Designing a nanobody against an HMA domain-containing protein

Target, an HMA domain-containing protein from Cyclobacterium: MTHLITANQKHQMVEVFKTNVSHPKNAKSLVEIIHRQFPAYRANFDLEDCDNILRVECAGKLPHAPYIIETLQRTGFHAEVLADEKENQEDTRG

Starting nanobody, numbered sequentially: EVQLVESGGGLVQAGGSLRLSCVASGIDVSDSVMAWYRQPPGNERDWVATIFEELINEADSVKGRFTVSRDNAKNTLYLQMNSLEPEDTATYYCWDFDTDIWGQGTLVTVSS

Co-folded model of the target and the binder:
Amino acid sequence: MTHLITANQKHQMVEVFKTNVSHPKNAKSLVEIIHRQFPAYRANFDLEDCDNILRVECAGKLPHAPYIIETLQRTGFHAEVLADEKENQEDTRG
Amino acid sequence: EVQLVESGGGLVQAGGSLRLSCVASGIDVSDSVMAWYRQPPGNERDWVATIFEELINEADSVKGRFTVSRDNAKNTLYLQMNSLEPEDTATYYCWDFDTDIWGQGTLVTVSS
């Protein structure tokens, strides 16, 4: 039986985290740590945001948020997923 | 075959100092994400400090008192502990991020 589903499109999927990472030197090191642990991920921080935003993106699939949270915790930082990553749930029609 | 061997623990009076060492083999300390953790008696293992390249992060409870550093030529990670308090009593562990390998630990006891 040949699979008839559409091939997975290569596109950027992003998880966004609130963090307590406030110093640019620490943000730079954490990006390097994330990239070495997850070579398919690309990370960046927006430290001008009051929530010290971390964005992690991956082509073709959503980055696994628990791994990013654990990575920060194991190096002494905190991250939590922002609510907007959970945007639309399939609603039941009334 | 990554091995981490901690040493330098012992009994010290409150207000005193100790320097812990973690000698690594099978990894290159200069290119590793490494950390110190501690486990107080009867408690969970707590993060103490992380070092990666030139950047350092330390737990609030030890900031200003403990300093993590390394000697790349000796492939060794250090923890300098000053102004020790009885609450610093714990087994201290060295940890390597990439391999998730822990050392055997070295006991630090701080007496009143």
């Amino acid at each position: 039986m040949t699979h008839l589903i559409t091939a997975n499109q290569k596109h950027q999927m992003v998880e966004v985290f609130k963090t307590n990472v406030s110093h640019p030197k620490n943000a730079k090191s954490l990006v390097e740590i994330i990239h070495r642990q997850f070579p398919a991920y690309r990370a960046n921080f927006d430290l001008e945001d009051c929530d010290n935003i971390l964005r992690v993106e991956c082509a073709g699939k959503l980055p696994h948020a628990p791994y990013i949270i654990e990575t920060l915790q194991r190096t002494g930082f905190h991250a939590e997923v922002l609510a907007d990553e959970k945007e639309n749930q399939e609603d039941t029609r009334g | 075959e990554v091995q981490l061997v901690e040493s330098g623990g012992g009994l010290v009076q409150a207000g005193g100092s100790l320097r812990l060492s973690c000698v690594a083999s099978g990894i290159d300390v200069s290119d590793s994400v490494m950390a110190w953790y501690r486990q107080p008696p009867g408690n969970e293992r707590d993060w103490v400090a992380t070092i990666f390249e030139e950047l350092i992060n330390e737990a609030d409870s030890v900031k200003g008192r403990f300093t993590v550093s390394r000697d790349n030529a000796k492939n060794t990670l250090y923890l300098q502990m000053n102004s020790l308090e009885p609450e610093d009593t714990a087994t201290y562990y060295c940890w390597d991020f990439d391999t998730d390998i822990w050392g055997q630990g070295t006991l630090v006891t701080v007496s009143s």

All structures and binding outcomes here are computed predictions, and none has been measured.

1. The starting nanobody is the first incumbent, the best design so far. In its CDR2 loop, F52 rests on target S29, E32, I33 and R36, and L55 on N26 and S29. In CDR3, F97 lies against target I33, Q37, T71 and T75. What does F52G/L55F/F97L do?

Result: Predicted affinity decreases, and the binder cannot be placed reliably. Losing two aromatic rings may leave gaps that a new ring at 55 cannot fill.

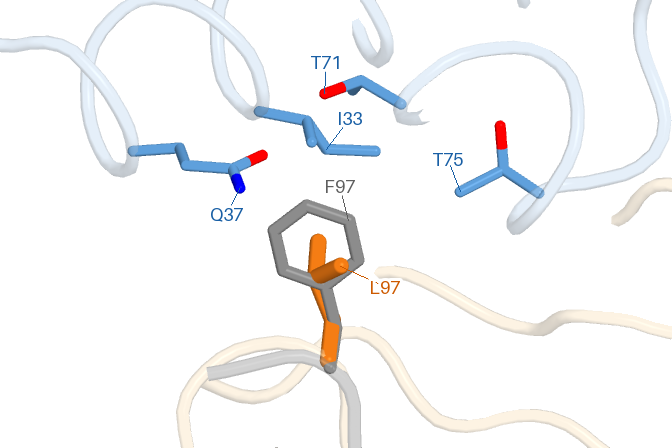
F97L overlaid on the incumbent's pose near target I33, Q37, T71 and T75, with the old side chain gray, the new one orange and target residues blue. Dashes in these pictures mark polar contacts in a single prediction; the text follows the consensus of the predictions, so the two can differ.

2. Binder S32, in CDR1, has no consistent contact, E53 sits near the like-charged target E32, and F97 covers target I33, Q37, T71 and T75. How does S32A/E53D/F97M fare?

Result: Predicted affinity increases, making this the incumbent. A32 grazes target R36, D53 remains near E32, and M97 keeps I33 and Q37. Binder T50 shifts its hydrogen bond from the T75 backbone to that of R74, while binder Y37 and D100 lose their bonds to R74. Flexible methionine may let the interface settle differently, but no substitution can be credited alone.

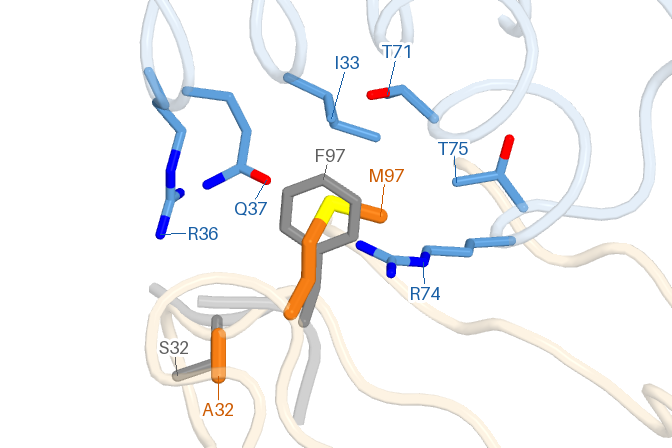
F97M and S32A near target I33, R36, Q37 and T75.

3. Binder D31, in CDR1, holds target R36 through a salt bridge and a backbone hydrogen bond. F52 spans the helix from S29 to R36, and W95, in CDR3, leans on target R74. What follows from D31N/F52G/W95Y?

Result: Predicted affinity is much lower, with no dependable pose. Asparagine lacks the charge for a salt bridge, glycine has no side chain, and tyrosine offers a smaller ring. Any of these could matter.

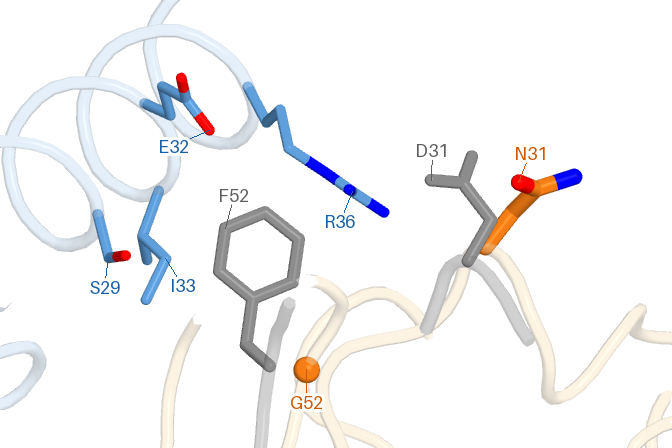
F52G and D31N overlaid on the incumbent's pose near target S29, E32, I33 and R36.

4. Binder A35, in CDR1, makes no regular contact, L55 now nestles against target S29, L30 and F77, and W95 meets R74. What is the effect of A35I/L55K/W95P?

Result: These substitutions are predicted to destabilize the complex greatly, leaving its arrangement uncertain. Lysine brings charge to a largely nonpolar patch, while proline and the bulkier isoleucine may disturb the nanobody's own fold.

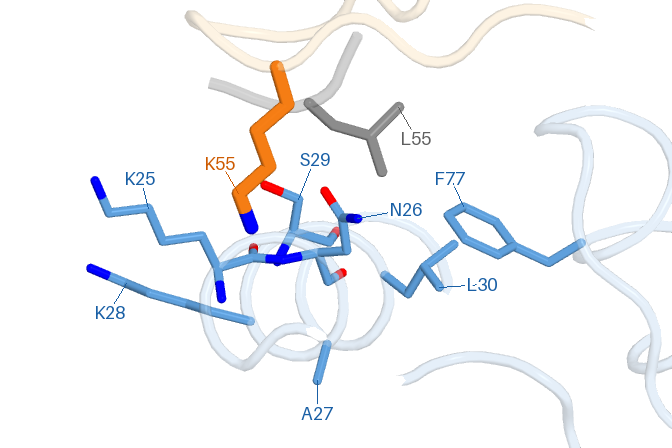
L55K overlaid on the incumbent's pose near target N26, S29, L30 and F77.

5. Binder L55 touches target S29, L30 and F77, W95 touches R74, and M97 touches I33 and Q37. How does the interface respond to tyrosine at each, L55Y/W95Y/M97Y?

Result: Predicted affinity decreases sharply, and no clear pose emerges. Rigid rings with polar tips may fit poorly where leucine and methionine sat, though losing the tryptophan could also be responsible.

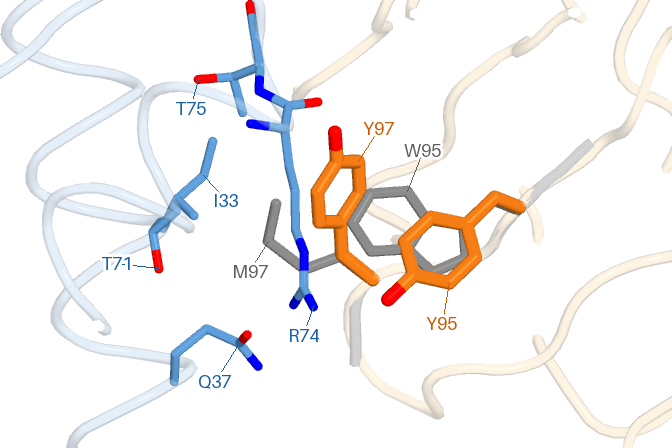
M97Y and W95Y overlaid on the incumbent's pose near target I33, Q37 and R74.

6. In CDR2, T50 hydrogen-bonds to the target's R74 backbone and rests on T75. L55 covers S29, L30 and F77, while N57 bonds to the backbone of T75 and G76 and lies against F77. What comes of T50L/L55R/N57Q?

Result: Predicted affinity is far lower, and the binder's placement is unresolved. Backbone hydrogen bonds demand precise geometry: leucine has no hydroxyl to offer, and glutamine may overreach. Arginine also puts charge beside nonpolar residues.

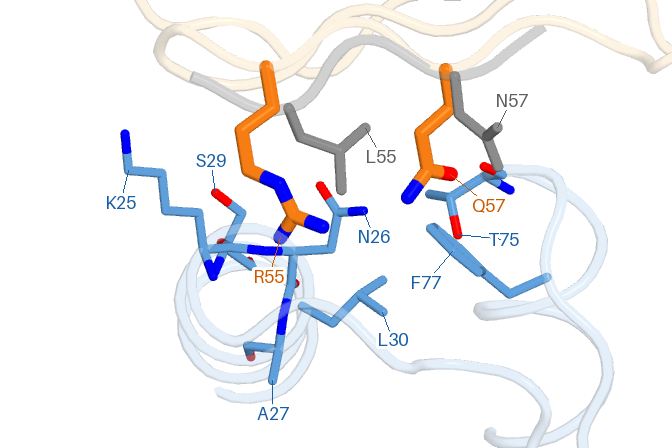
L55R and N57Q overlaid on the incumbent's pose near target S29, L30, T75 and F77.

7. The ring of binder F52 lies across target S29, E32, I33 and R36. What happens with F52L alone, which keeps the position hydrophobic?

Result: Predicted affinity decreases steeply. L52 retains S29 and I33 but misses E32 and R36. Binder Y37 and D100 regain their bonds to target R74, but the D31–R36 salt bridge, the T50–R74 hydrogen bond and the L55–L30 contact disappear. The broad ring probably helps seat the neighboring binder residues too.

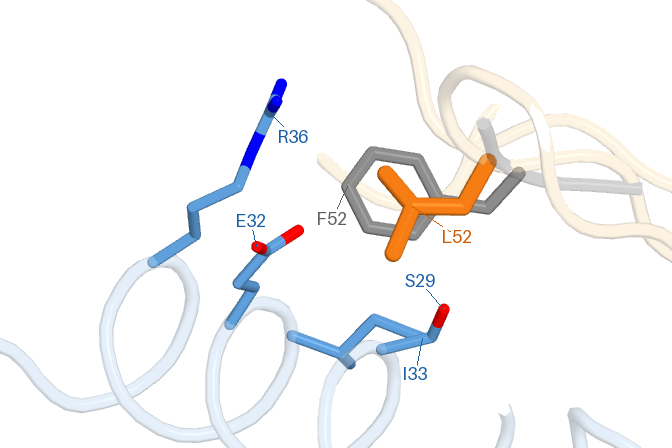
F52L near target S29, E32, I33 and R36.

8. Binder V33, in CDR1, contacts target I33, and D53 is near target E32. D98, in CDR3, forms a salt bridge with R36 and a hydrogen bond with Q37. Where does V33Q/D53Y/D98Q lead?

Result: The complex is predicted to be strongly destabilized, with no trustworthy pose. D53Y removes a like-charge pairing, but any benefit may be outweighed by placing a polar amide against target I33 and removing a charged partner of R36.

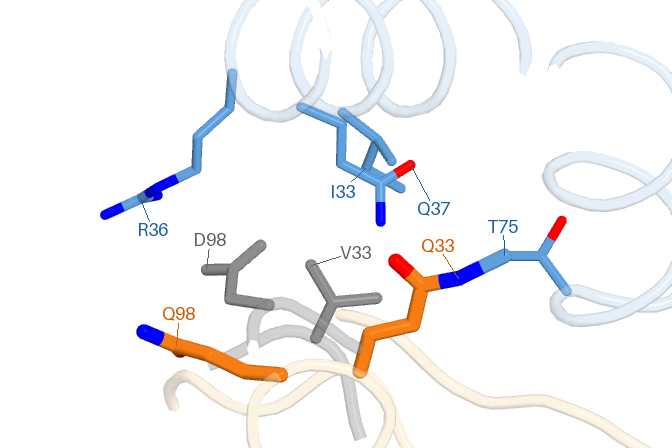
V33Q and D98Q near target I33, R36 and Q37.

9. Binder V33 sits on target I33, N57 grips the loop at T75, G76 and F77, and D98 engages R36 and Q37. How does V33Y/N57H/D98H compare?

Result: Predicted affinity is much lower, and the pose is undetermined. Tyrosine may crowd target I33, and histidine reproduces neither asparagine's bonding geometry nor aspartate's negative charge.

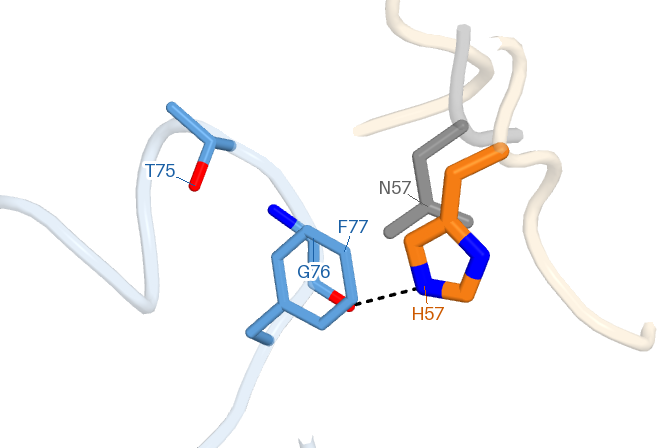
N57H near target T75, G76 and F77.

10. Binder F52 still spans target S29, E32, I33 and R36. What does a different kind of ring, F52P, do there?

Result: Predicted affinity decreases greatly, with no settled placement. Proline's small ring folds back onto its own backbone, so it probably cannot cover the helix and may also distort CDR2.

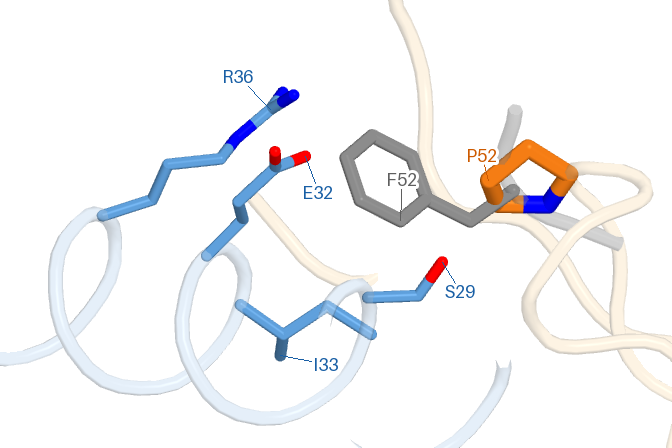
F52P overlaid on the incumbent's pose near target S29, E32, I33 and R36.

11. Binder D28, in CDR1, has no lasting contact, V33 meets target I33, and D53 neighbors target E32. What is the outcome of D28L/V33I/D53S?

Result: Predicted affinity is higher, and this becomes the incumbent. Binder I33 reaches target R36 as well as target I33, while L28 and S53 make no consistent contacts. Extra nonpolar packing and relief of repulsion from E32 are both plausible reasons.

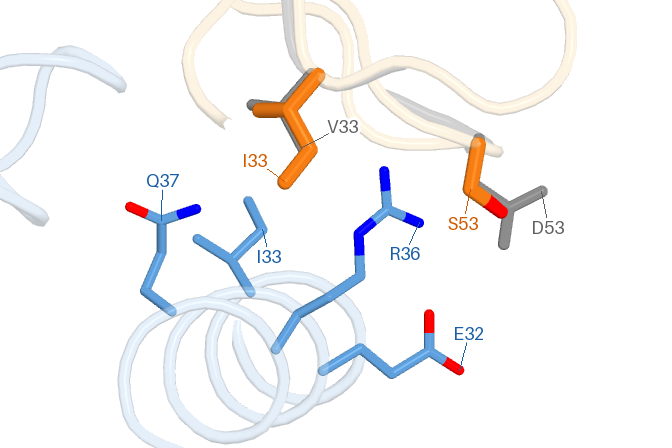
V33I and D53S near target E32, I33, R36 and Q37.

12. In this incumbent, T50 bonds to the target's R74 backbone and touches T75, F52 covers target E32, I33 and R36, and M97 contacts Q37. What does T50W/F52I/M97Q bring?

Result: A large decrease in predicted affinity, without a reliable pose. Tryptophan is probably too bulky for threonine's place, isoleucine lacks phenylalanine's flat face, and glutamine makes a packing position polar. Their separate effects are unknown.

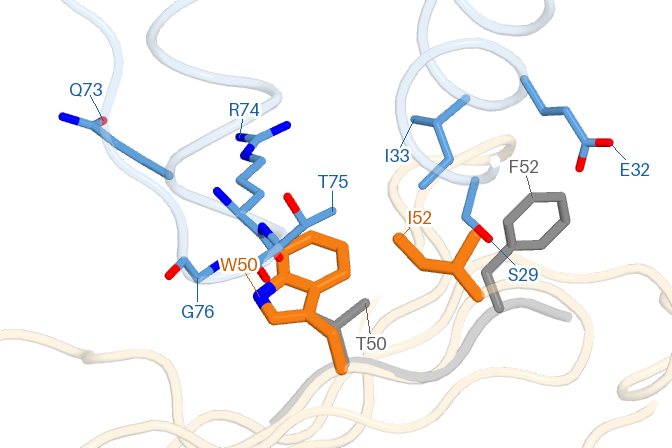
F52I and T50W overlaid on the incumbent's pose near target E32, I33, R74 and T75.

13. Binder L55 now rests on target S29 and L30. How does its isomer fare in L55I?

Result: This substitution is predicted to destabilize the complex severely, and no convincing pose remains. Isoleucine matches leucine in size but branches nearer the backbone, so shape appears to matter here, either for the contact or for the conformation of CDR2.

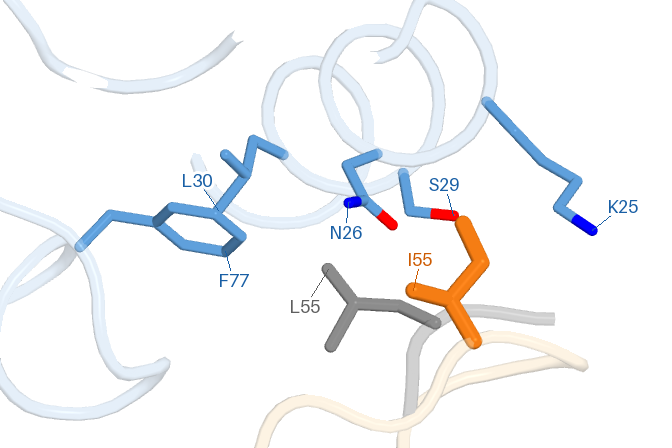
L55I overlaid on the incumbent's pose near target S29, L30 and F77.

14. Binder F52 contacts target E32, I33 and R36, now with isoleucine at binder position 33. What does F52L do in this setting?

Result: Predicted affinity is again far lower, and this time the pose itself is uncertain. The substitutions gained since design 7 do not seem to make the aromatic ring dispensable.

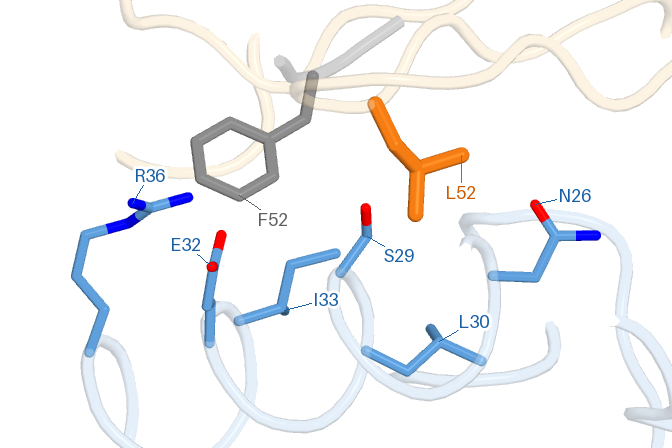
F52L near target S29, E32, I33 and R36.

15. Binder D100, in CDR3, only brushes target R74. What happens when D100N removes its charge while keeping a similar shape?

Result: Predicted affinity increases, and the substitution is carried forward. N100 has no regular contact with the target, so the contacts do not explain the gain. The salt bridge seen here in the starting design appears unnecessary.

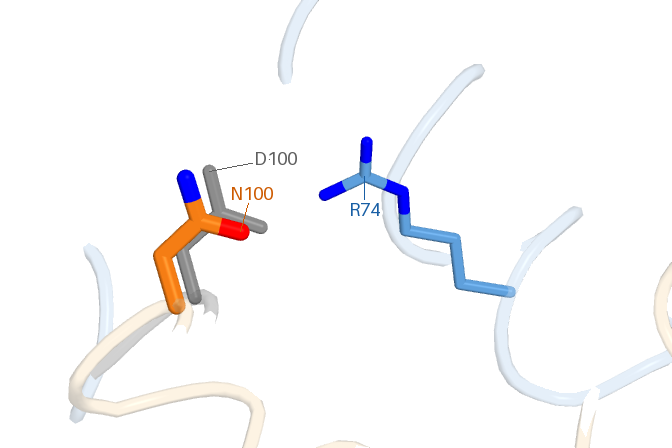
D100N near target R74.

16. Binder T50 hydrogen-bonds to the backbone of target R74 and fits against T75. What is the effect of another small polar residue, T50N?

Result: Predicted affinity decreases markedly, and the binder finds no definite position. Asparagine can form hydrogen bonds, but its polar atoms sit farther out and it lacks threonine's methyl group. This site probably needs both a short reach and close packing.

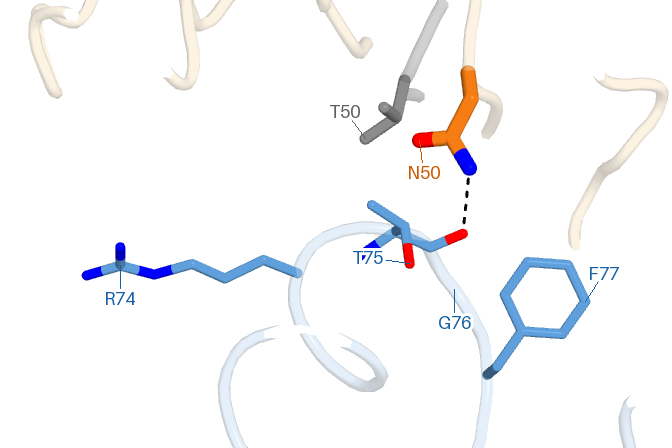
T50N near target R74, T75, G76 and F77.

17. Binder L55 lies against target S29 and L30. How does a smaller, polar side chain do in L55S?

Result: Predicted affinity is much lower, with no credible pose. Serine probably leaves L30 uncovered. Taken with L55I, this suggests that the position needs nonpolar bulk in leucine's particular shape.

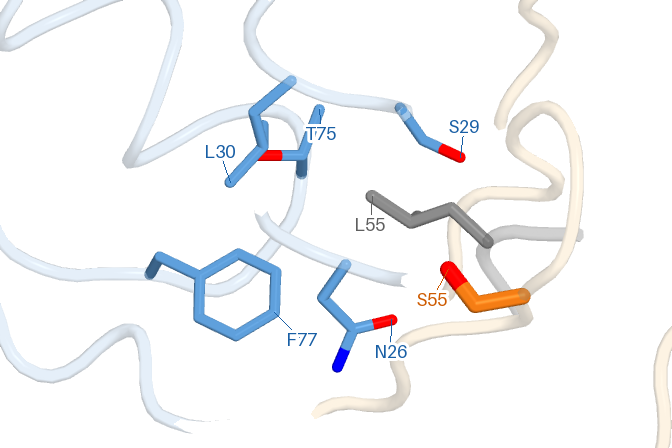
L55S overlaid on the incumbent's pose near target S29, L30 and F77.

18. Binder I33 presses on target I33 and R36. What follows from I33V, which restores the starting residue?

Result: Predicted affinity decreases. Valine keeps the contact with target I33 but no longer reaches R36. This reversal isolates isoleucine's extra carbon and suggests that it contributed to the gain in design 11.

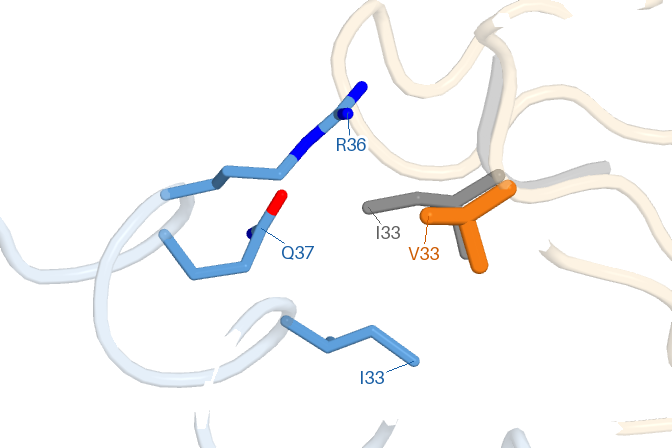
I33V near target I33, R36 and Q37.

19. Binder D31 holds target R36 by a salt bridge and a backbone hydrogen bond, T50 engages R74 and T75, and L55 covers S29 and L30. How does D31Q/T50R/L55Y turn out?

Result: The complex is predicted to be heavily destabilized, and its geometry is unclear. Glutamine gives up the charge pairing, arginine brings bulk and positive charge near target R74, and tyrosine departs from leucine's shape. Each could contribute.

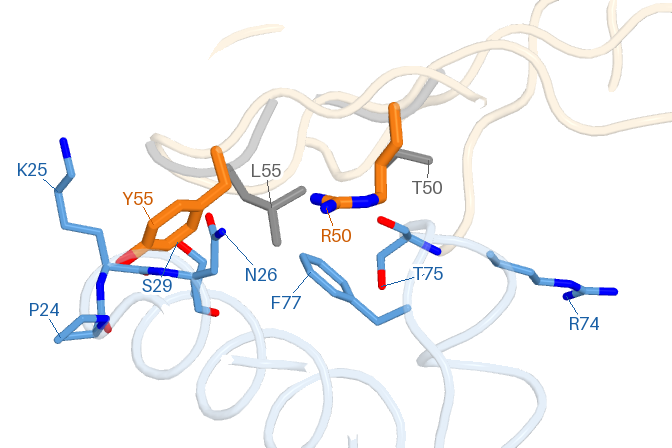
T50R and L55Y overlaid on the incumbent's pose near target S29, R74, T75 and F77.

The best design overall is design 15, which carries D28L/S32A/V33I/E53S/F97M/D100N relative to the start. Its predicted affinity is much higher than the starting nanobody's, and its interface is modelled with confidence.

Final sequence: EVQLVESGGGLVQAGGSLRLSCVASGILVSDAIMAWYRQPPGNERDWVATIFSELINEADSVKGRFTVSRDNAKNTLYLQMNSLEPEDTATYYCWDMDTNIWGQGTLVTVSS

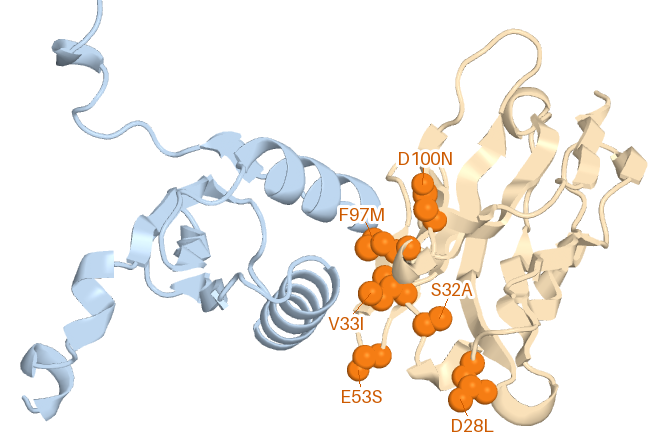
The whole final complex, with the target pale blue, the binder pale orange and side chains that differ from the start as orange spheres.

Along the target helix from S29 to Q37, the predictions favor closely fitted nonpolar side chains on the binder: phenylalanine at 52 across S29, E32, I33 and R36, leucine at 55 on S29 and L30, and isoleucine at 33 against target I33 and R36. Single substitutions support each choice. Binder D31 and D98 supply negative charge to R36, and D98 and M97 meet Q37, although these positions change only in combination with others.

At target R74 to F77, the predictions favor short polar side chains that bond to the backbone, with aromatic packing alongside. Binder T50 and N57 provide such bonds, framework W47 bonds to R74 and covers R74 to G76, and W95 rests on R74. Of these, only T50 is tested alone.

The predictions also favor neutral asparagine over aspartate at binder position 100 and, less certainly, an uncharged residue at 53 near target E32. They argue against giving up the aromatic ring at 52, reshaping or shrinking L55, enlarging T50 or shortening binder I33. At those positions, even conservative substitutions lower predicted affinity.